User: The target is a tRNA-splicing endonuclease from the TACK group, possibly just one domain of it.

Target sequence: MSKTDRIRAVLVGNRVIVFDEQRAYKLYEEGFYGKYVGISKPKMSEDEKRRPVELSLLEALYLLEKGRIEVVDINGNPVKYDKLLDIARANYDMFDEVYEVYKDLRSKGYVVRPGLKFGTTFAVYRYGPGIDHAPFLVHVMPFEAKLDPIEIIRAGRLSHSVRKRFIIAVVHPKTRRIHYYMFKWFKA

Starting binder: NEALERASRYLDQLLKNIEDVRLLSAEVVPNPFNDDEYIVIFIFDLPDYGRKVEIEVIVPKDQ

Modelled complex:
């Protein structure tokens, strides 16, 4: 596989950016990776397809591990997987657990987006934002985490659509298996 | 039976801070997408909130 088949991303500080606008669009089209730089509400018009994309450290590590991108610093020197992983661990609480859940969901063919606007770790789609009626929500918690009653009620309200589901994921500290707990709004 | 007890232990940890959680039913079914797993389906009543919730827990068969 030639290096010209990989999409180049640049590490600028702690940010990973794909500057080549056509290749950036290809990543977004393939799996809704990243967000367009300078646009908070992207419309997929022809003009908006020509913008750089910023990848989260999570997305950058995943795409690097899969061989879809290469990462270089501002001087053009390669950034190795282990260096990028160290940066990610320094910038995310629970990075290893969040990354394991990310990889598991991606391996099952889901589109995995940030869930911040819903108050969760991920918003997960079968086909993608703007295609699916609603995402299902995945929140990664520590294995020893305990829910309070307000979180359960909030989870019910987040699933106001009949197809939206709220899922808590935890990674067992010894076996590294992922436990998923799905919550549904139950009518009496 | 063993799947139910394992799932209950996982949920006890998760629900520890919620008082007055009342178990209404529990059902164990095979996971149709993984022959090595059960899905344990719990229905709880949360009387302080006048609501019921369904929680599904995926557990391995041979743990």

Expert: Every structure and every change in binding here is a computed prediction, not a measurement.

User: The first mutant has the binder edits Y10R and R51E. Is predicted binding up, down or flat?

Expert: Flat. The edits put a positive charge in the binder's first helix and reverse one in its third strand. Neither version settles into a reliable position on the target, so there are no contacts to compare. The starting design stays.

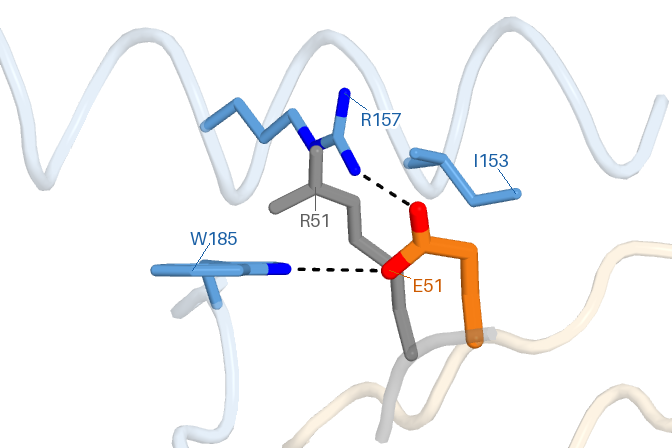
Binder edit R51E near target I153, R157 and W185, with the old side chain gray, the new one orange and target residues blue. Only one of the repeated predictions is pictured each time, with dashes for its possible hydrogen bonds; the text goes by what most predictions agree on, which may be fewer bonds.

User: What is the expected effect of K16E on binding?

Expert: It is expected to enhance binding. The binder now takes a definite position, with E16, in a loop, lying against target K146 and forming a salt bridge. Replacing a like charge with an opposite one plausibly helps it dock. This becomes the best design so far.

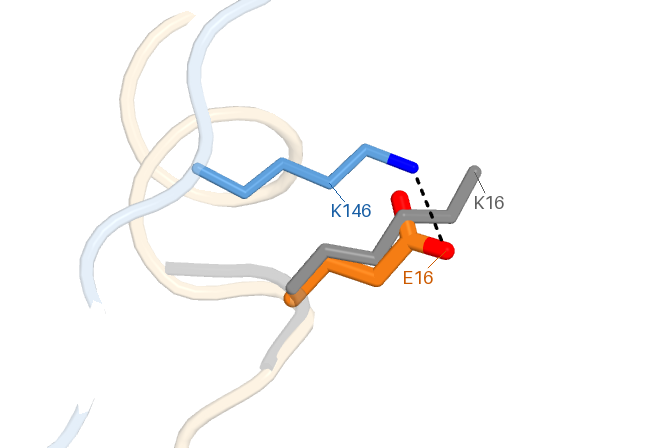
Binder edit K16E beside target K146.

User: Is the binder predicted to bind better with E16K and R51Y?

Expert: No, about the same. Binder K16 still touches target K146 but loses the salt bridge. Binder Y51 keeps the arginine's contact with target W185 and also reaches I153, hydrogen bonding to its backbone. A loss and a gain may be cancelling. Neither edit is kept.

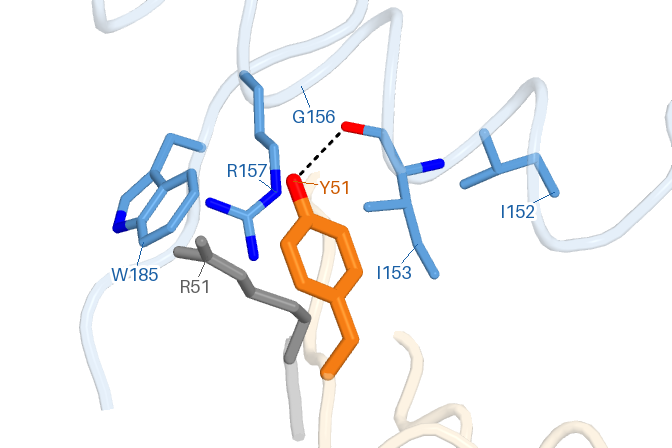
Binder edit R51Y among target I152, I153, R157 and W185.

User: With L14V and E56N, is it a worse binder than the best design so far?

Expert: Yes, it is predicted to bind worse, and its placement becomes uncertain. Binder L14, in the helix, had rested against target L147 and Y181, with a backbone hydrogen bond to L147. Binder E56, in the third strand, had a backbone bond to target M182 and a salt bridge to K184. Valine is shorter and less suited to helices, and asparagine is uncharged, so either edit could be responsible.

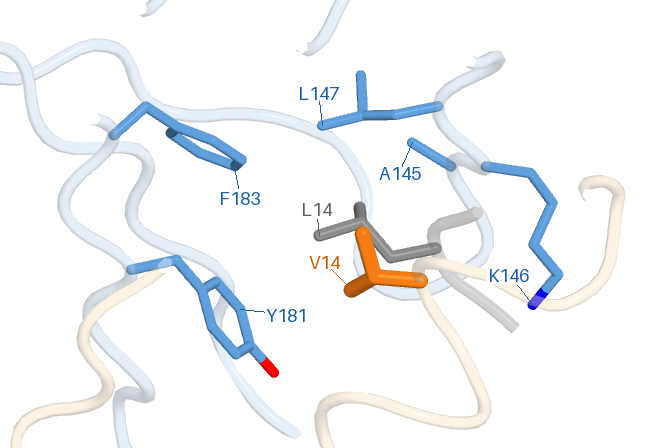
Binder edit L14V near target L147, Y181 and F183.

User: In which direction do Q13R and K52I push predicted binding?

Expert: Sharply upward. In the binder's helix, R13 keeps the glutamine's hydrogen bond to the backbone of target F143, and its longer side chain lies along F143, E144 and K146. Binder K52 had leaned on target F186, whereas I52 bonds to it backbone to backbone and touches A188. Isoleucine favors strands, which may steady that pairing. Binder Y10 also shifts from target H179 to F143 and V170. The credit can't be divided, and both edits enter the best design so far.

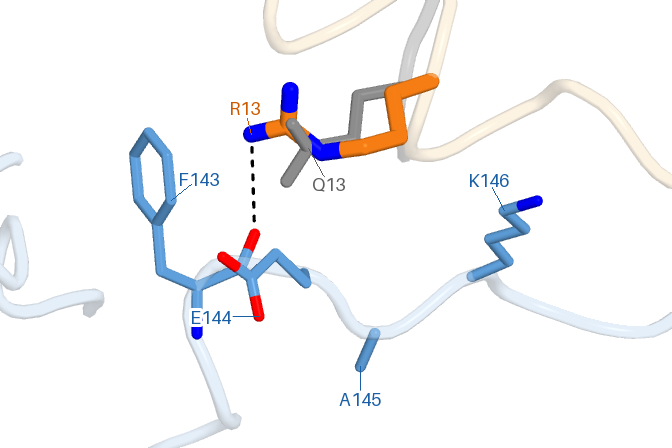
Binder edit Q13R alongside target F143, E144 and K146.

User: Up, down or flat for Y10R alone?

Expert: Far down, in the prediction. The ring of binder Y10 covers target F143, V170 and Y181. Arginine keeps only Y181 and turns toward H179, while binder R13 loses its hydrogen bond to F143. This largely nonpolar patch seems to suit a ring better than a charge, and Y10 stays.

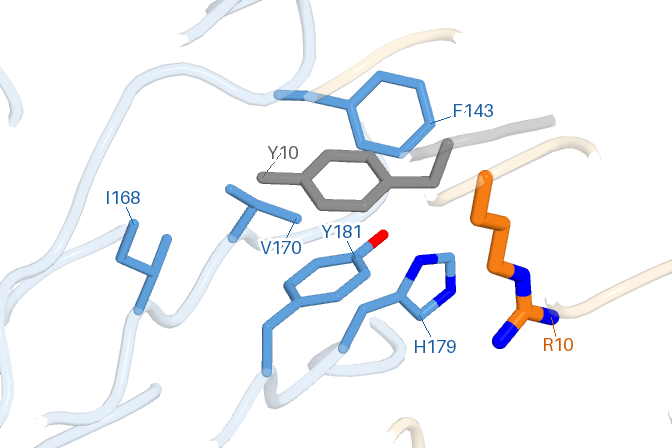
Binder edit Y10R near target F143, V170, H179 and Y181.

User: What should R51Y together with I58P do to binding?

Expert: They are expected to enhance it. Binder Y51 touches target W185 and K187, as the arginine did, and binder P58 only grazes target Y180, as the isoleucine did. Binder L14 gains a contact with target I168. Tyrosine may fit better beside a tryptophan and a positive lysine, but the contacts say little about which edit helps. Both join the best design so far.

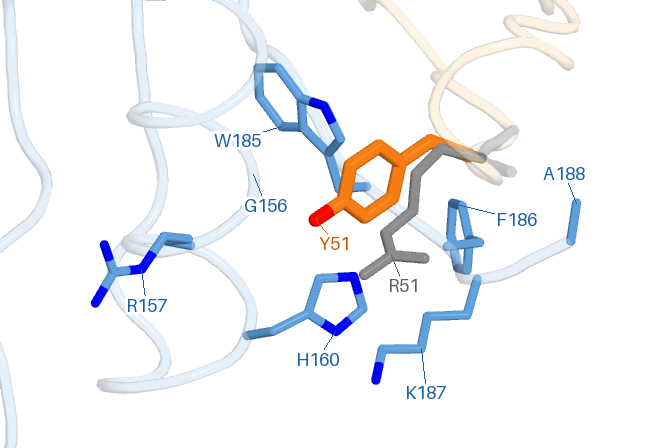
Binder edit R51Y beside target W185 and K187.

User: Does it bind the target better with A7S and L11A?

Expert: No, predicted binding is much worse. In the binder's helix, A7 had brushed target Y181 and L11 had pressed against it. Neither replacement holds a lasting contact, and binder Y10 slips off target F143 and V170. Losing the leucine's bulk is a plausible cause, though serine could also weaken the helix.

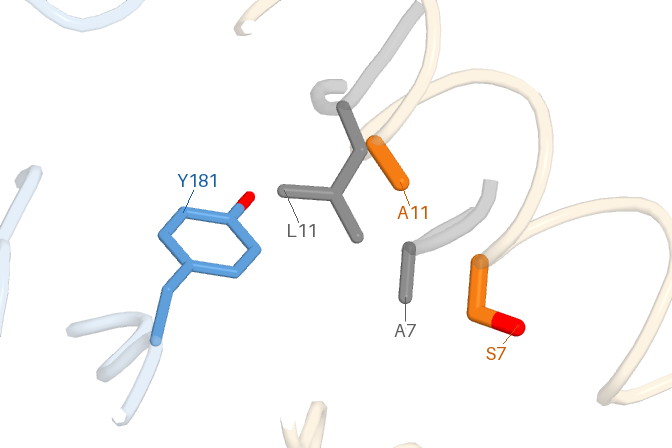
Binder edits L11A and A7S near target Y181.

User: Do Y10R and E56G leave it worse than the best design so far?

Expert: Yes, it is predicted to bind far worse. Binder R10 again gives up target F143 and V170 for H179. Binder G56 retains the backbone bond to target M182 but has no side chain to pair with K184. Since Y10R has already hurt by itself, the glycine's share is unclear.

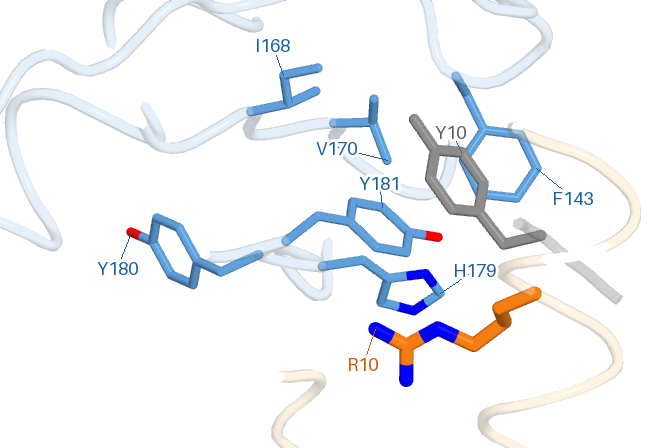
Binder edit Y10R near target F143, V170, H179 and Y181.

User: Which way does Y10R push binding by itself, now that the binder has Y51 and P58?

Expert: Downward, by a clear margin in the model. The arginine reaches target H179 and Y181 but leaves F143 and V170, and binder R13 loses its hold on the F143 backbone and on K146. The tyrosine appears to help seat the neighboring helix turn too.

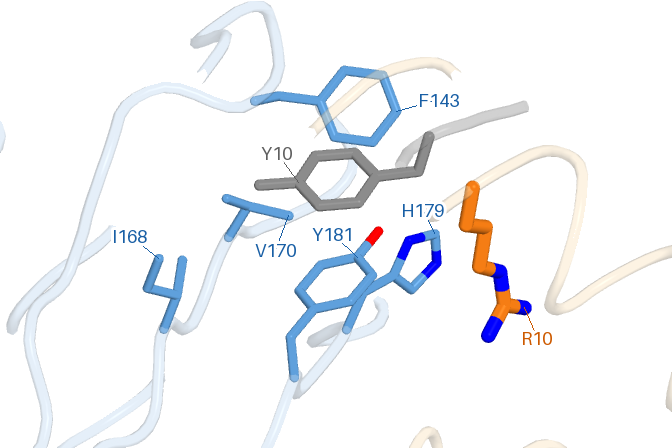
Binder edit Y10R with target F143, I168, V170 and Y181.

User: Is binding up, down or flat after Y51V?

Expert: Predicted binding is far down. Binder Y51 spans target W185 and K187, while valine reaches only W185. Contacts shift in the helix as well, with binder Y10 leaving target V170. Both arginine and tyrosine reached K187, so side-chain length probably matters here.

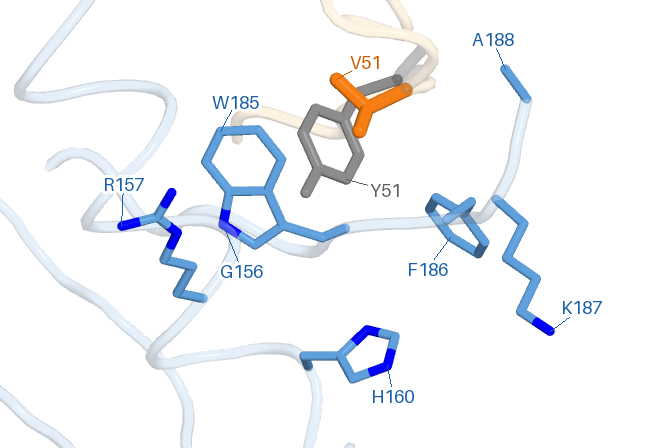
Binder edit Y51V beside target W185 and K187.

User: What effect is expected from Q63E?

Expert: It is expected to diminish binding greatly. Q63, the binder's last residue, rests against target R177, and glutamate makes a salt bridge there instead. Yet binder R6, Y10 and L11 lose contacts with target H179, F143 and Y181, respectively. Those losses may outweigh the new bridge, though the local contacts don't explain why they occur.

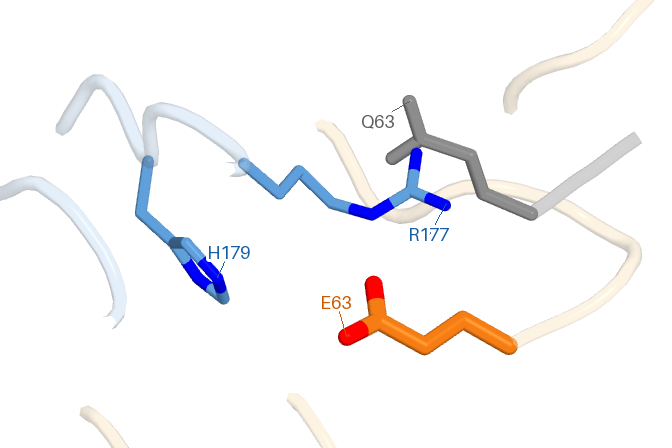
Binder edit Q63E near target R177 and H179.

User: Would it bind better with N17R and Y51V?

Expert: No, much worse by prediction. Binder N17, in a loop, only skims target K146, L147 and P149, while R17 lies against K146 and forms a salt bridge with D148. But binder V51 again falls short of target K187, and binder Y10 leaves target F143 and V170. Y51V alone is also very costly, so all this shows of R17 is that it doesn't compensate.

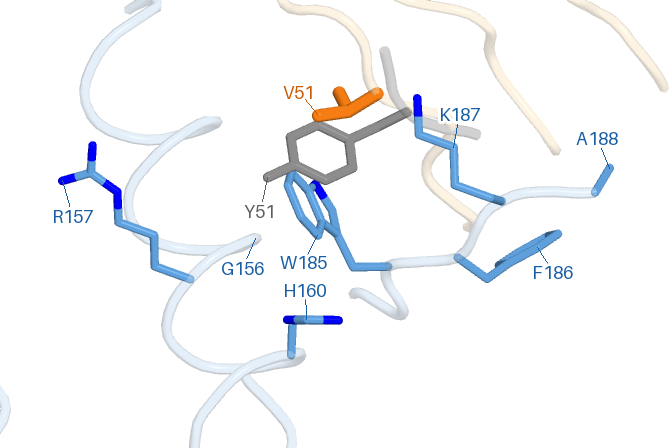
Binder edit Y51V near target W185, F186 and K187.

User: Do V53I and Q63E make it worse than the best design so far?

Expert: No, it is predicted to bind about the same. Binder I53, in the third strand, touches target F183 and W185 just as valine does. Binder E63 forms its salt bridge to target R177, this time staying packed against it, and the helix contacts lost with Q63E alone survive. Isoleucine might offset that penalty, but the contacts don't show how. Neither edit is kept.

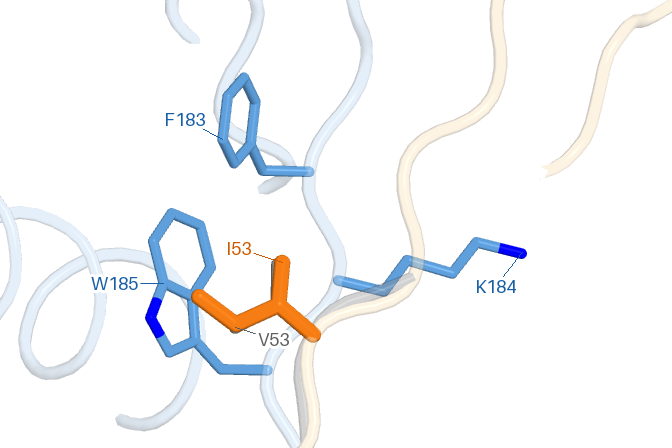
Binder edit V53I against target F183 and W185.

User: Where do L15K and E56Q push binding?

Expert: Steeply downward in the prediction, with no dependable docking left. Binder L15, in the helix, had lightly touched target L147 and I152, nonpolar neighbors ill suited to lysine. Binder Q56 lacks the charge that E56 offered target K184. Every mutant replacing E56 has fared worse, but each carries a second edit, so that bridge's worth remains an inference.

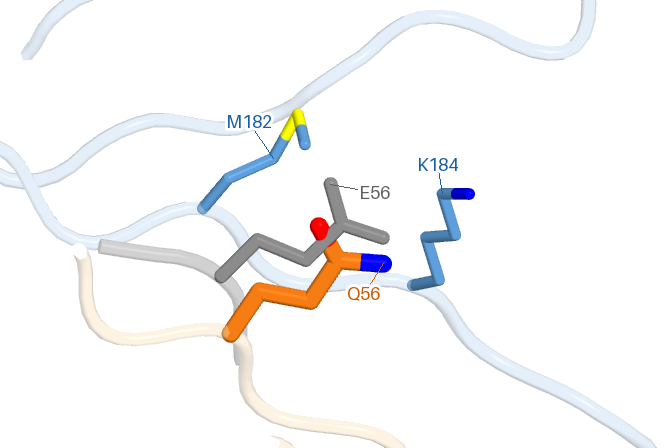
Binder edit E56Q near target M182 and K184.

User: Up, down or flat with R6K and P58I?

Expert: Down, and the predicted drop is large. Binder R6, in the helix, lies against target H179, but lysine, lacking arginine's flat end group, makes no stable contact. Binder I58 grazes target Y180 as proline does, and binder L14 loses target I168, a contact that arrived with Y51 and P58. Proline may help by shaping the backbone, but the two edits can't be separated.

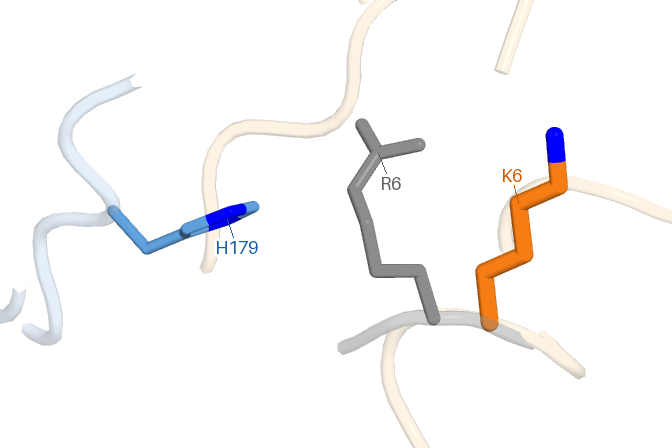
Binder edit R6K beside target H179.

User: What is the expected effect of I18L and I55A?

Expert: They are expected to diminish binding greatly. In the binder's loop, L18 keeps the isoleucine's contacts with target P149 and I152 but loses D148. In the third strand, I55 touches target Y181 and F183, while alanine reaches only F183. Binder L11 comes off Y181 too. Lost bulk against these rings is a likely cause, though I18L may contribute.

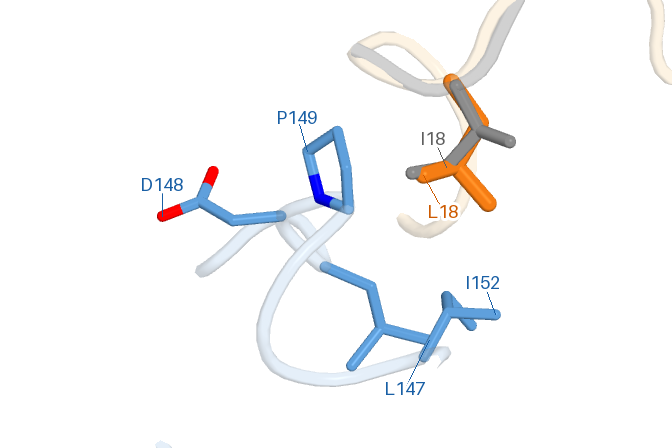
Binder edit I18L near target D148, P149 and I152.

User: Which design is best overall?

Expert: The one carrying Q13R, K16E, R51Y, K52I and I58P. It is predicted to bind far better than the start, with a confidently modelled interface.

Final binder: NEALERASRYLDRLLENIEDVRLLSAEVVPNPFNDDEYIVIFIFDLPDYGYIVEIEVPVPKDQ

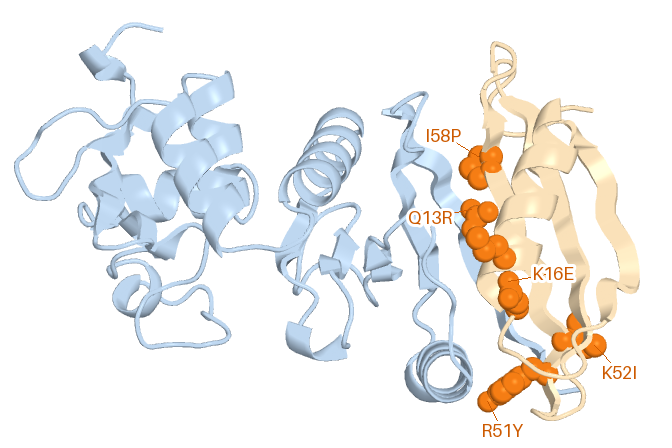
The final complex, with the target pale blue, the binder pale orange and side chains that differ from the start as orange spheres.

User: What does this target want from a binder?

Expert: The predictions favor a strand paired with the target's own, next to a helix covering its nonpolar surface. Binder G50, I52, E54 and E56 make backbone hydrogen bonds to target A188, F186, K184 and M182. Along that strand, the favored side chains are a long aromatic one at 51, reaching target W185 and K187, and branched nonpolar ones at 53, 55 and 57, over W185, F183 and Y181.

In the helix, the predictions favor tyrosine at 10 against target F143, V170 and Y181, with leucines at 11 and 14 against Y181, L147 and I168. Binder I18 and Y49 cover target P149 and I152. Around these, binder R6 meets target H179, and binder R13, E16 and E56 form salt bridges with target E144, K146 and K184, respectively.

The clearest things to avoid are arginine at binder position 10 and valine at 51. Glutamate at 63 is predicted to be costly alone, though tolerated with V53I. Shrinking binder L11, L14 or I55, putting a charge at 15 or removing the one at 56 also looks unfavorable, on the weaker evidence of paired edits. A new salt bridge is no guarantee of better predicted binding, especially when the helix loses its nonpolar contacts.